The binder covers a mixed surface on a bacterial CENP-V/GFA domain-containing protein. Strands and loops of the target supply a hydrophobic patch of phenylalanines and leucines, accompanied by polar and charged side chains and a proline-containing C-terminal tail. The binder, a helical miniprotein of 71 residues, meets this surface mainly with its second helix and the loop after it, while its first helix reaches the tail.

Target sequence: MADTLKGACLCGGVNYEVADPEAMGYCHCTRCQRWTGSHLAGVVVAEENFTVTDGGDLIETYESEFAPRNFCRNCGSSIYDDLGGKYFVAAGLMKDLDMTPSFHLQVAYKAPWEEIGDSAPQFDENPPG

Starting binder sequence: NKGMSYKELLEELSRLSKEAREQGIKDVEPYEEEGSIFYLLSIGEEEMSEEMTEKLRQAVDRFRKFLKENQ

Modelled complex:
């Protein structure tokens, strides 16, 4: 049975649904840190399973070199990274999300003031195969 | 890396990253970030398309070239 999550940006203007989320985890790379001010906790979902239900015209894209960054132009909320066929959807906007994180990517770049408090697998750089 | 599977190519990126770290080669984060994207795209997939596998092969080739040029 499909599992559907609802998300909204800070101002409430952008609303969306995520069906069949595939995994949850963290990216500690410097790009995520610069974009959000900290690591990015995200949910991996196929592009066709992410649906904007309201406020799509508020979503703007910063065309970064890797994974274009999609955000609400009104309030600045980070919505998702476009991975090319899948999205990495910011977890904090989905209040009913109860998935268990299953990875930490790019831990070699983790800010010295952050503490990892779970036992999910950590990858200092690229994930091993 | 001709004939390598998607999984083998991801393993090769991880190996190259460890090699760069052991040799003290700097400025590798963009290649490592690209590898993380290819990893994330594989989550939930039994097989990756030939098109995606070729893109990953090209990413491995770019990282190898970068490392060779910065030894």
């Amino acid at each position: 049975m499909a599992d559907t999550l609802k998300g909204a940006c800070l101002c409430g203007g952008v609303n969306y649904e995520v069906a069949d989320p595939e995994a949850m985890g963290y990216c500690h790379c410097t790009r995520c840190q610069r974009w959000t001010g900290s690591h990015l906790a995200g949910v991996v979902v196929a592009e066709e399973n992410f649906t904007v239900t309201d406020g799509g015209d508020l979503i703007e894209t910063y065309e970064s070199e890797f994974a274009p960054r999609n955000f609400c132009r009104n309030c600045g909320s980070s919505i998702y990274d476009d991975l090319g066929g899948k999205y990495f959807v910011a977890a904090g906007l989905m209040k009913d999300l109860d998935m268990t994180p299953s990875f930490h990517l790019q831990v070699a770049y983790k800010a010295p003031w952050e503490e990892i408090g779970d036992s999910a697998p950590q990858f200092d750089e690229n994930p091993p195969g | 890396n001709k004939g390598m599977s998607y999984k083998e190519l991801l393993e090769e990126l991880s190996r190259l990253s460890k090699e760069a770290r052991e040799q003290g080669i700097k400025d590798v984060e963009p290649y490592e970030e690209e590898g993380s994207i290819f990893y994330l795209l594989s989550i939930g997939e039994e097989e990756m398309s030939e098109e995606m596998t070729e893109k990953l092969r090209q990413a491995v080739d770019r990282f190898r070239k970068f490392l060779k040029e910065n030894q």

Every structure here is a model, and every verdict on binding is a prediction drawn from it rather than a measurement. Each design mutates the best design so far and is compared with it. Residues belong to the binder unless identified as the target's.

## Design 1: E29D and S36G

With E29D and S36G, predicted affinity for the target is lower than at the start. E29 hydrogen-bonds to the side chain and backbone of target T30 and rests against target Y109; the shorter aspartate instead forms a salt bridge with target R31. G36 gives up a hydrogen bond to target Q106, and glycine may also loosen the second helix. Either mutation could be responsible, and neither is kept.

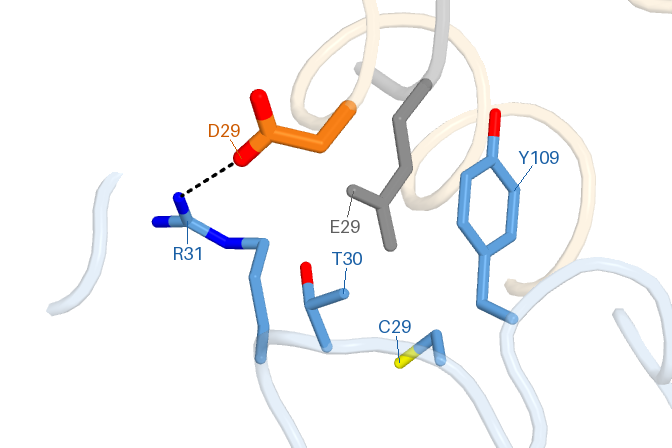
E29D beside target C29, T30, R31 and Y109, with the old side chain gray, the new one orange and target residues blue. The close-ups each come from a single predicted structure, whose polar contacts are dashed; only those that persist from model to model count as bonds in the text.

## Design 2: G35H and E45W

The computed effect of G35H with E45W is unfavorable for binding. Where glycine only grazes the target's tail, H35 lies against target N126 and hydrogen-bonds to the backbone of target P127. In the binder's loop, W45 still touches target K86 but cannot form glutamate's salt bridge, and elsewhere K7 leaves target G129. The starting design stands.

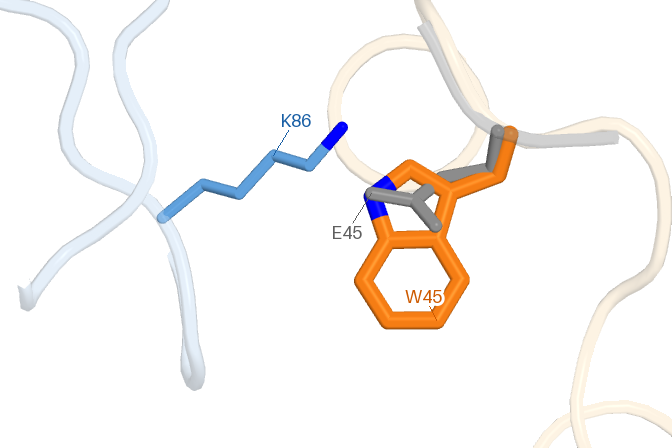
E45W beside target K86.

## Design 3: E33Q and Y39W

What E33Q and Y39W do, in the model, is boost binding. Q33 replaces a salt bridge to target R31 with a hydrogen bond. W39 keeps tyrosine's contacts with target L105 and P127 and also reaches target F103. Fuller coverage of the hydrophobic patch by the larger ring is a plausible reason, though the two second-helix mutations cannot be separated. Both are carried forward.

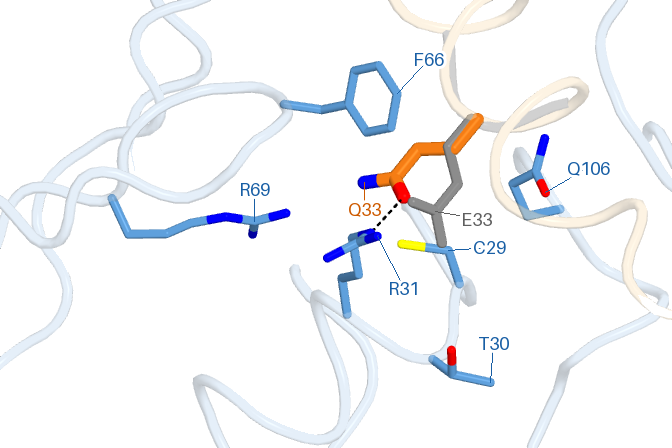
E33Q with target C29, R31, F66 and R69.

## Design 4: E29L and E32P

The E29L, E32P mutant is predicted to be strongly affinity-reducing. L29 touches target T30 and R34 but has no polar group to renew the hydrogen bonds to that threonine. P32 stays against target Y109 while losing the hydrogen bonds to target Y109 and Q106. Proline also lacks a backbone NH and may distort this early part of the second helix. The pair is dropped.

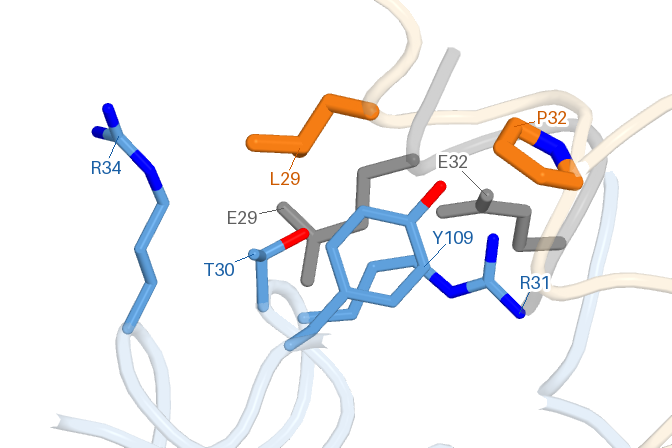
E29L and E32P with target T30, R31, R34 and Y109, the old binder superimposed on the new pose.

## Design 5: G35Q and E45D

The predicted outcome of G35Q and E45D for target engagement is essentially no change. Q35 makes fuller contact with target N126 than glycine does. The shorter D45 loses the salt bridge to target K86 but also escapes the like charge of target E22. These gains and losses may cancel, and neither mutation is retained.

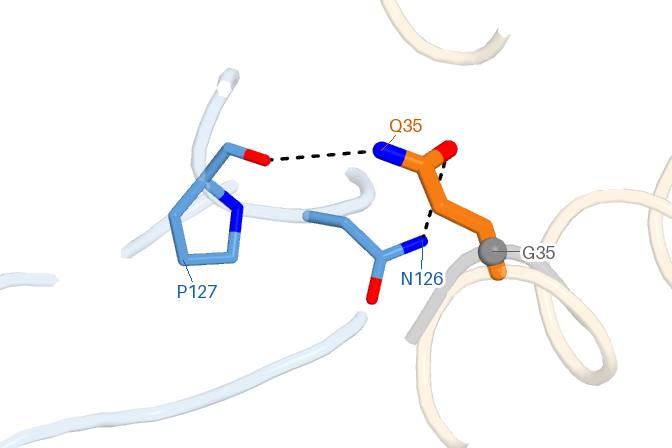
G35Q next to target N126 and P127.

## Design 6: G35S and R64E

For G35S with R64E, the modelled binding outlook is positive. S35 only brushes target N126 and P127, and position 64, in the third helix, has no lasting contact with the target before or after. In the first helix, S14 shifts from target P128 to target N126. The contacts do not explain the gain. Both mutations join the best design so far.

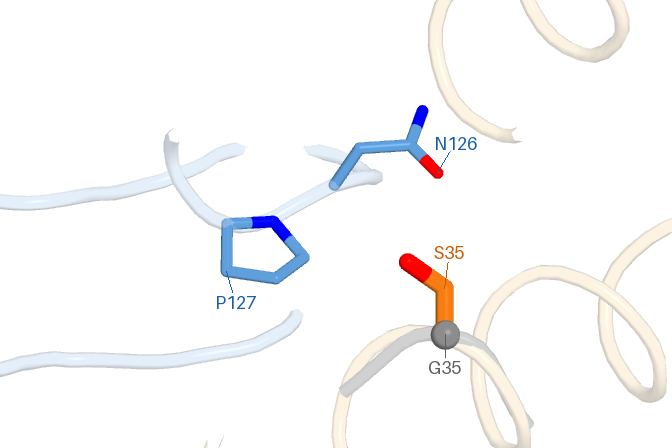
G35S next to target N126 and P127.

## Design 7: E29D and E32M

The variant with E29D and E32M has far lower predicted affinity than the best design so far. Aspartate again leaves target T30 and Y109 for target R31, suggesting that charge cannot substitute for glutamate's reach. M32 keeps the backbone hydrogen bond to target Q106 but merely rests against target Y109, which loses its hydrogen bonds with both position 32 and R21 of the binder. Neither mutation is kept.

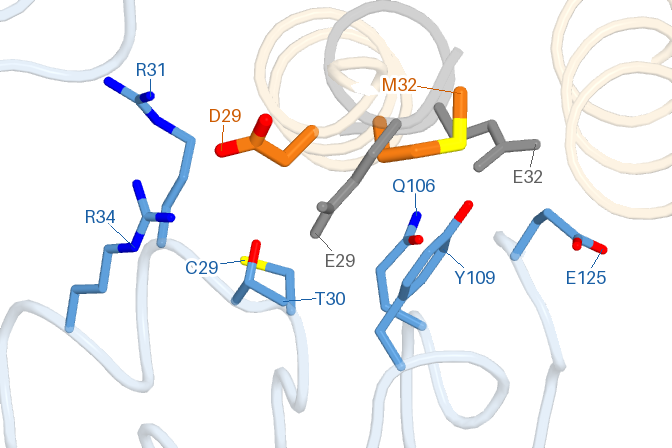
E29D and E32M among target T30, R31, Q106, Y109 and E125.

## Design 8: L10T and R21K

The expected effect of L10T and R21K, both in the first helix, is neutral for binding. T10 retains little of leucine's contact with target G129. K21 loses arginine's hydrogen bond to target Y109 but preserves the salt bridge to target E125, so a long, positive side chain may be enough here. L10 and R21 stay.

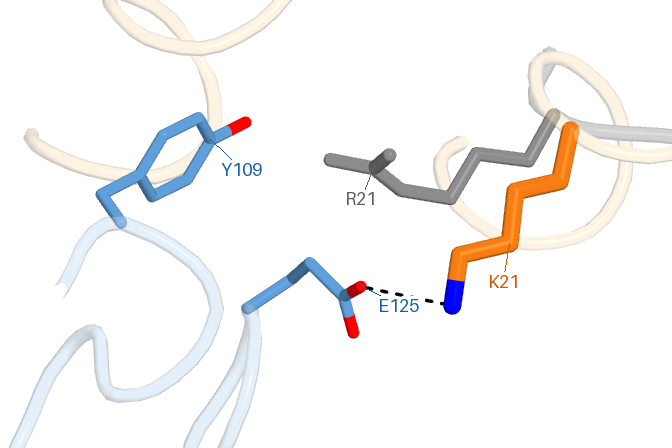
R21K with target Y109 and E125.

## Design 9: E32K and Q33E

What E32K and Q33E are predicted to do is reduce binding. K32 keeps the hydrogen bonds to target Q106 and Y109 and adds a salt bridge to target E125, while E33 pairs with target R31 and R69. Meanwhile S14 and S17 lose target N126, and R21 loses its bond to target Y109. Those first-helix losses may outweigh the attractive new charge pairs. The mutations are set aside.

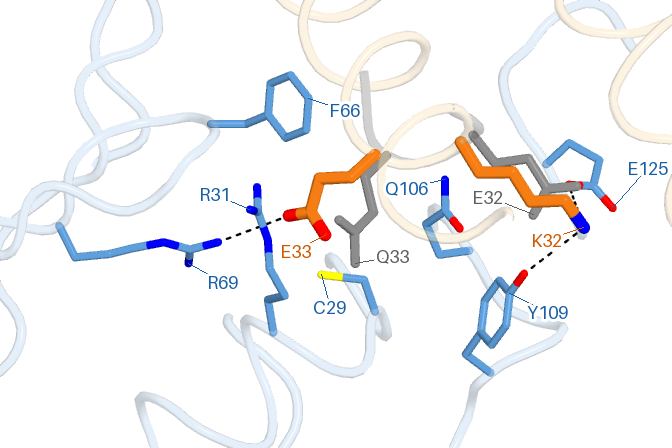
E32K and Q33E among target R31, R69, Q106, Y109 and E125.

## Design 10: K7T and S35Y

The prediction classes the K7T, S35Y mutant as affinity-reducing. T7 no longer reaches target G129. Y35 lies against target N126 and P127 and hydrogen-bonds to the latter's backbone, engaging the tail more than serine does. As in design 2, a ring at 35 coincides with a lost contact at 7, so the cause is ambiguous. Neither mutation goes forward.

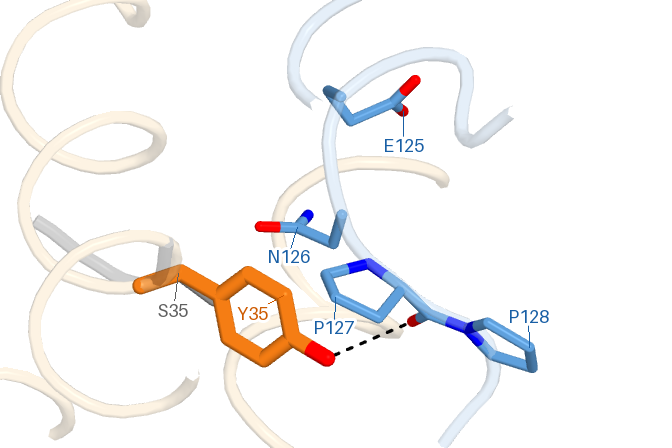
S35Y along target E125, N126, P127 and P128.

## Design 11: E29W and Q33M

For target engagement, the computed outcome of E29W and Q33M is a loss. Both new side chains settle against target R31 and F66, and position 29 abandons target T30 and Y109. Farther along the helix, L41 loses its backbone hydrogen bond to target K86. Added nonpolar contact seems a poor exchange for these polar bonds, and the pair is discarded.

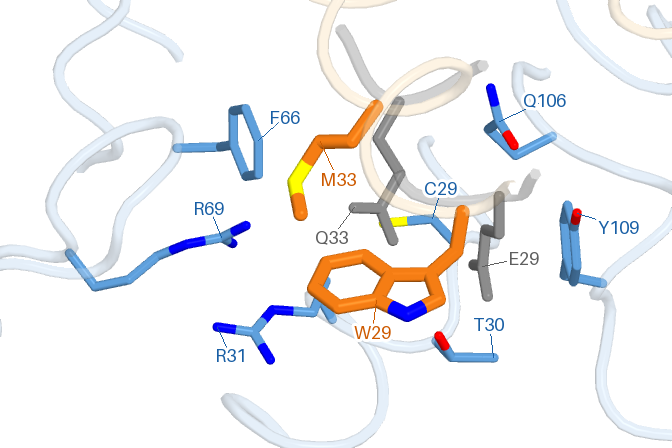
E29W and Q33M among target T30, R31, F66 and Y109.

## Design 12: R21Y and L41Y

With R21Y and L41Y, the predicted binding outlook is strongly negative. Y21 loses both the salt bridge to target E125 and the hydrogen bond to target Y109. At the end of the second helix, Y41 keeps the backbone bond to target K86 but moves from target L83 onto target G84 and G85. The design thus gives up a charge pair and a leucine-to-leucine contact, either of which could matter, and it is not kept.

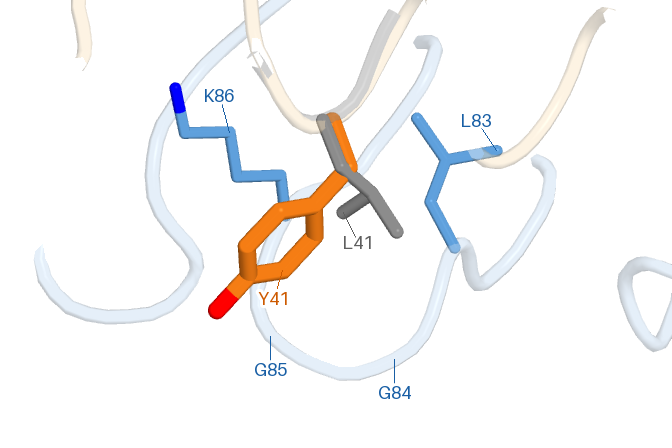
L41Y beside target L83, G84, G85 and K86.

## Design 13: L13N and S36T

The L13N, S36T variant is similar in predicted affinity to the best design so far. N13, in the first helix, gains a hydrogen bond to target N126. T36 still touches target L105, but target Q106 loses its bonds to the binder's position 36 and E32 backbone. Either those bonds are dispensable or the new one compensates. L13 and S36 remain.

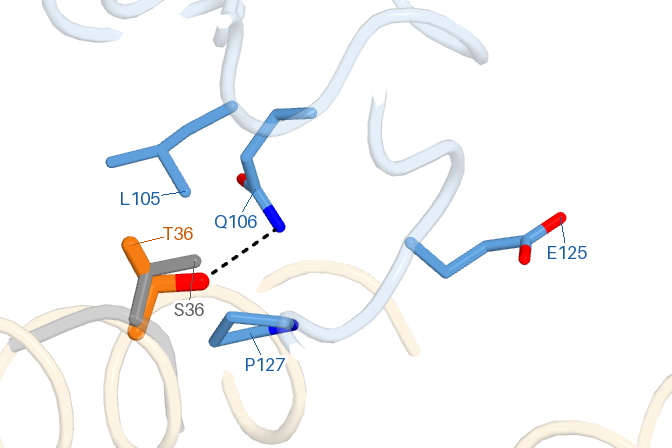
S36T with target L105, Q106, E125 and P127.

## Design 14: S36I and L41Y

The modelled effect of S36I with L41Y is very unfavorable for binding. I36 puts a larger, nonpolar group against target Q106, which loses the same bonds as in design 13. Y41 again leaves target L83. Since the threonine design tolerates losing those bonds, the bulk at 36 or the tyrosine at 41 may matter more. Both mutations are dropped.

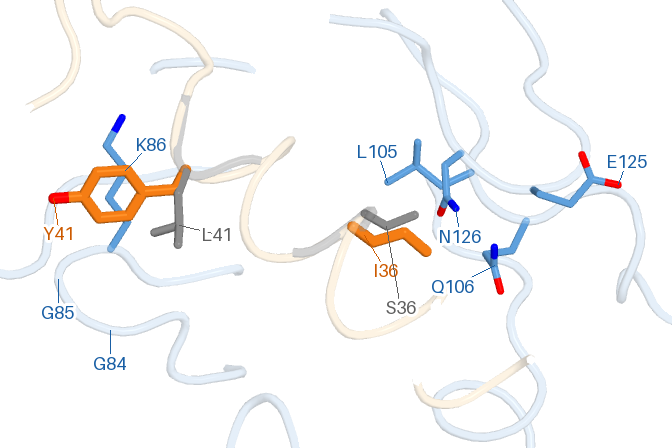
L41Y and S36I with target G85, K86, L105 and Q106.

## Design 15: L10I and M52Q

What L10I and M52Q do is raise predicted binding. I10 trades contact with target G129 for a light touch on target P127 and P128, while position 52, in the third helix, only skims target G84 as either residue. S35 settles against target P127, and the E32 backbone loses its bond to target Q106. These small shifts offer no clear explanation. Both mutations are carried forward.

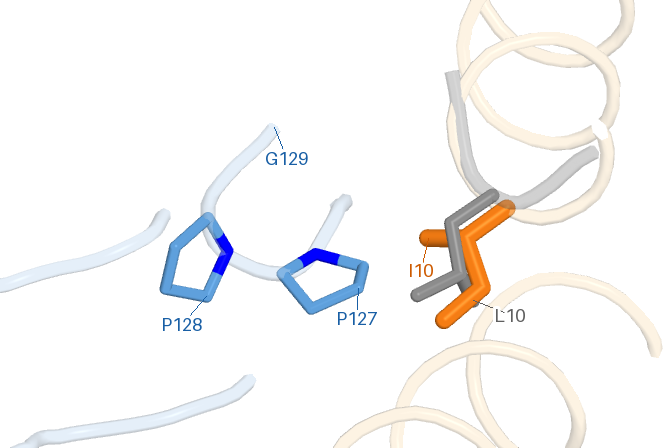
L10I near target P127, P128 and G129.

## Design 16: S14G and L41E

The S14G, L41E mutant comes out as affinity-reducing in the model. G14 loses most of serine's contact with target N126. E41 withdraws from target L83 and K86, losing the backbone hydrogen bond and forming no salt bridge with that lysine. A carboxylate probably suits this partly hydrophobic spot poorly, and glycine may weaken the first helix. Neither is retained.

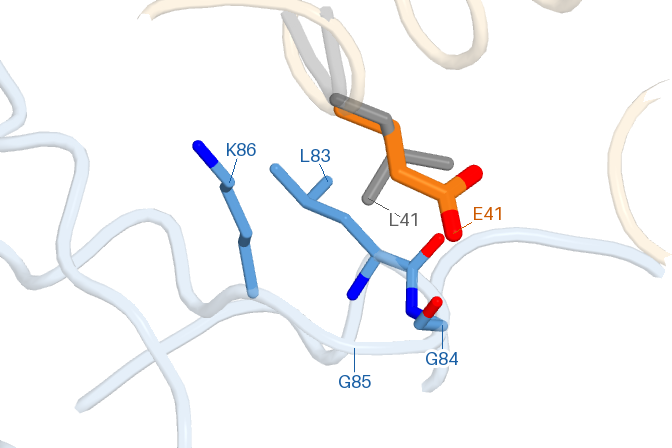
L41E beside target L83, G84, G85 and K86.

## Design 17: E32N and L41A

The expected outcome of E32N and L41A is a loss of target engagement. N32 hydrogen-bonds to target Q106, Y109 and E125, but R21 loses its contacts with the last two. A41 appears too short to fill leucine's place against target L83 and K86, and its backbone bond disappears as well. The new polar contacts apparently fail to compensate, and the best design so far is unchanged.

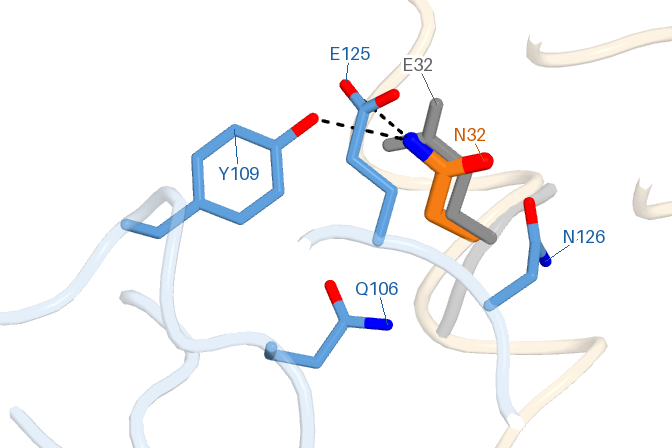
E32N among target Q106, Y109, E125 and N126.

## Design 18: R21N and I37T

The computed binding outlook for R21N with I37T is negative. The short, neutral N21 reaches neither target Y109 nor target E125. In the middle of the second helix, T37 keeps target L83 but loses target F66, consistent with a smaller, more polar side chain covering less of the hydrophobic patch. Either loss could account for the result, and neither mutation is kept.

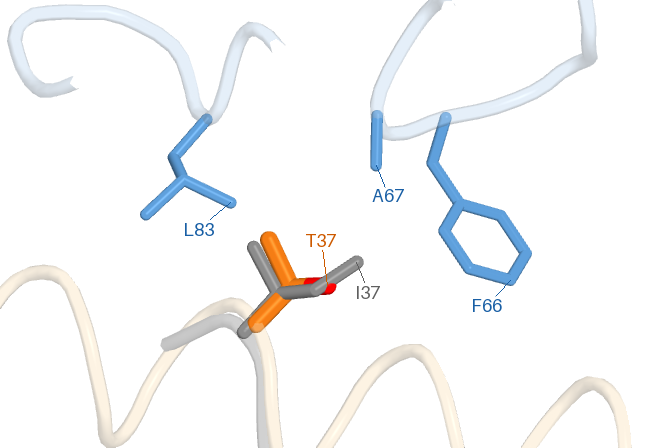
I37T with target F66, A67 and L83.

## The resulting binder and the target's preferences

Design 15 is the best overall, carrying L10I, E33Q, G35S, Y39W, M52Q and R64E. Its predicted binding is far better than that of the starting design, and its interface is modelled with confidence.

Final binder sequence: NKGMSYKELIEELSRLSKEAREQGIKDVEPYEQESSIFWLLSIGEEEMSEEQTEKLRQAVDRFEKFLKENQ

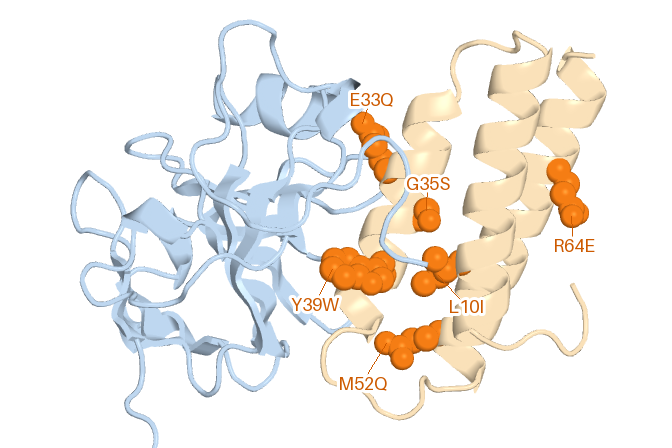
The whole final complex, with the target pale blue, the binder pale orange and side chains that differ from the start as orange spheres.

Because the mutations come in pairs, preferences at single positions are inferences. The predictions favor a hydrophobic face on the second helix: I37 against target F66 and L83, L40 against target L83, F103 and L105, and L41 against target L83 and K86. Tryptophan at 39, favored together with glutamine at 33, spans target F103, L105 and the tail prolines. The backbones of L41 and I43 hydrogen-bond to target K86. Leucine is the safest choice at 41, since every design with tyrosine, glutamate or alanine there fares worse.

Around that face, the predictions favor polar side chains with enough reach: glutamate at 29 for target T30, glutamate at 32 for target Y109, and arginine or lysine at 21 for target E125. Position 36 accepts a small hydroxyl side chain, serine or threonine. Serine is favored at 35 in company with E64, glutamine is tolerated there, and either acidic residue serves at 45. I10 and Q52 are favored as a pair, without an evident structural reason.

The predictions argue against replacing E29 or E32, removing the positive charge at 21, making 37 smaller and polar, placing glycine or isoleucine at 36, or putting a ring at 35. They give little reward for a new salt bridge or tail contact when existing contacts are lost along with it.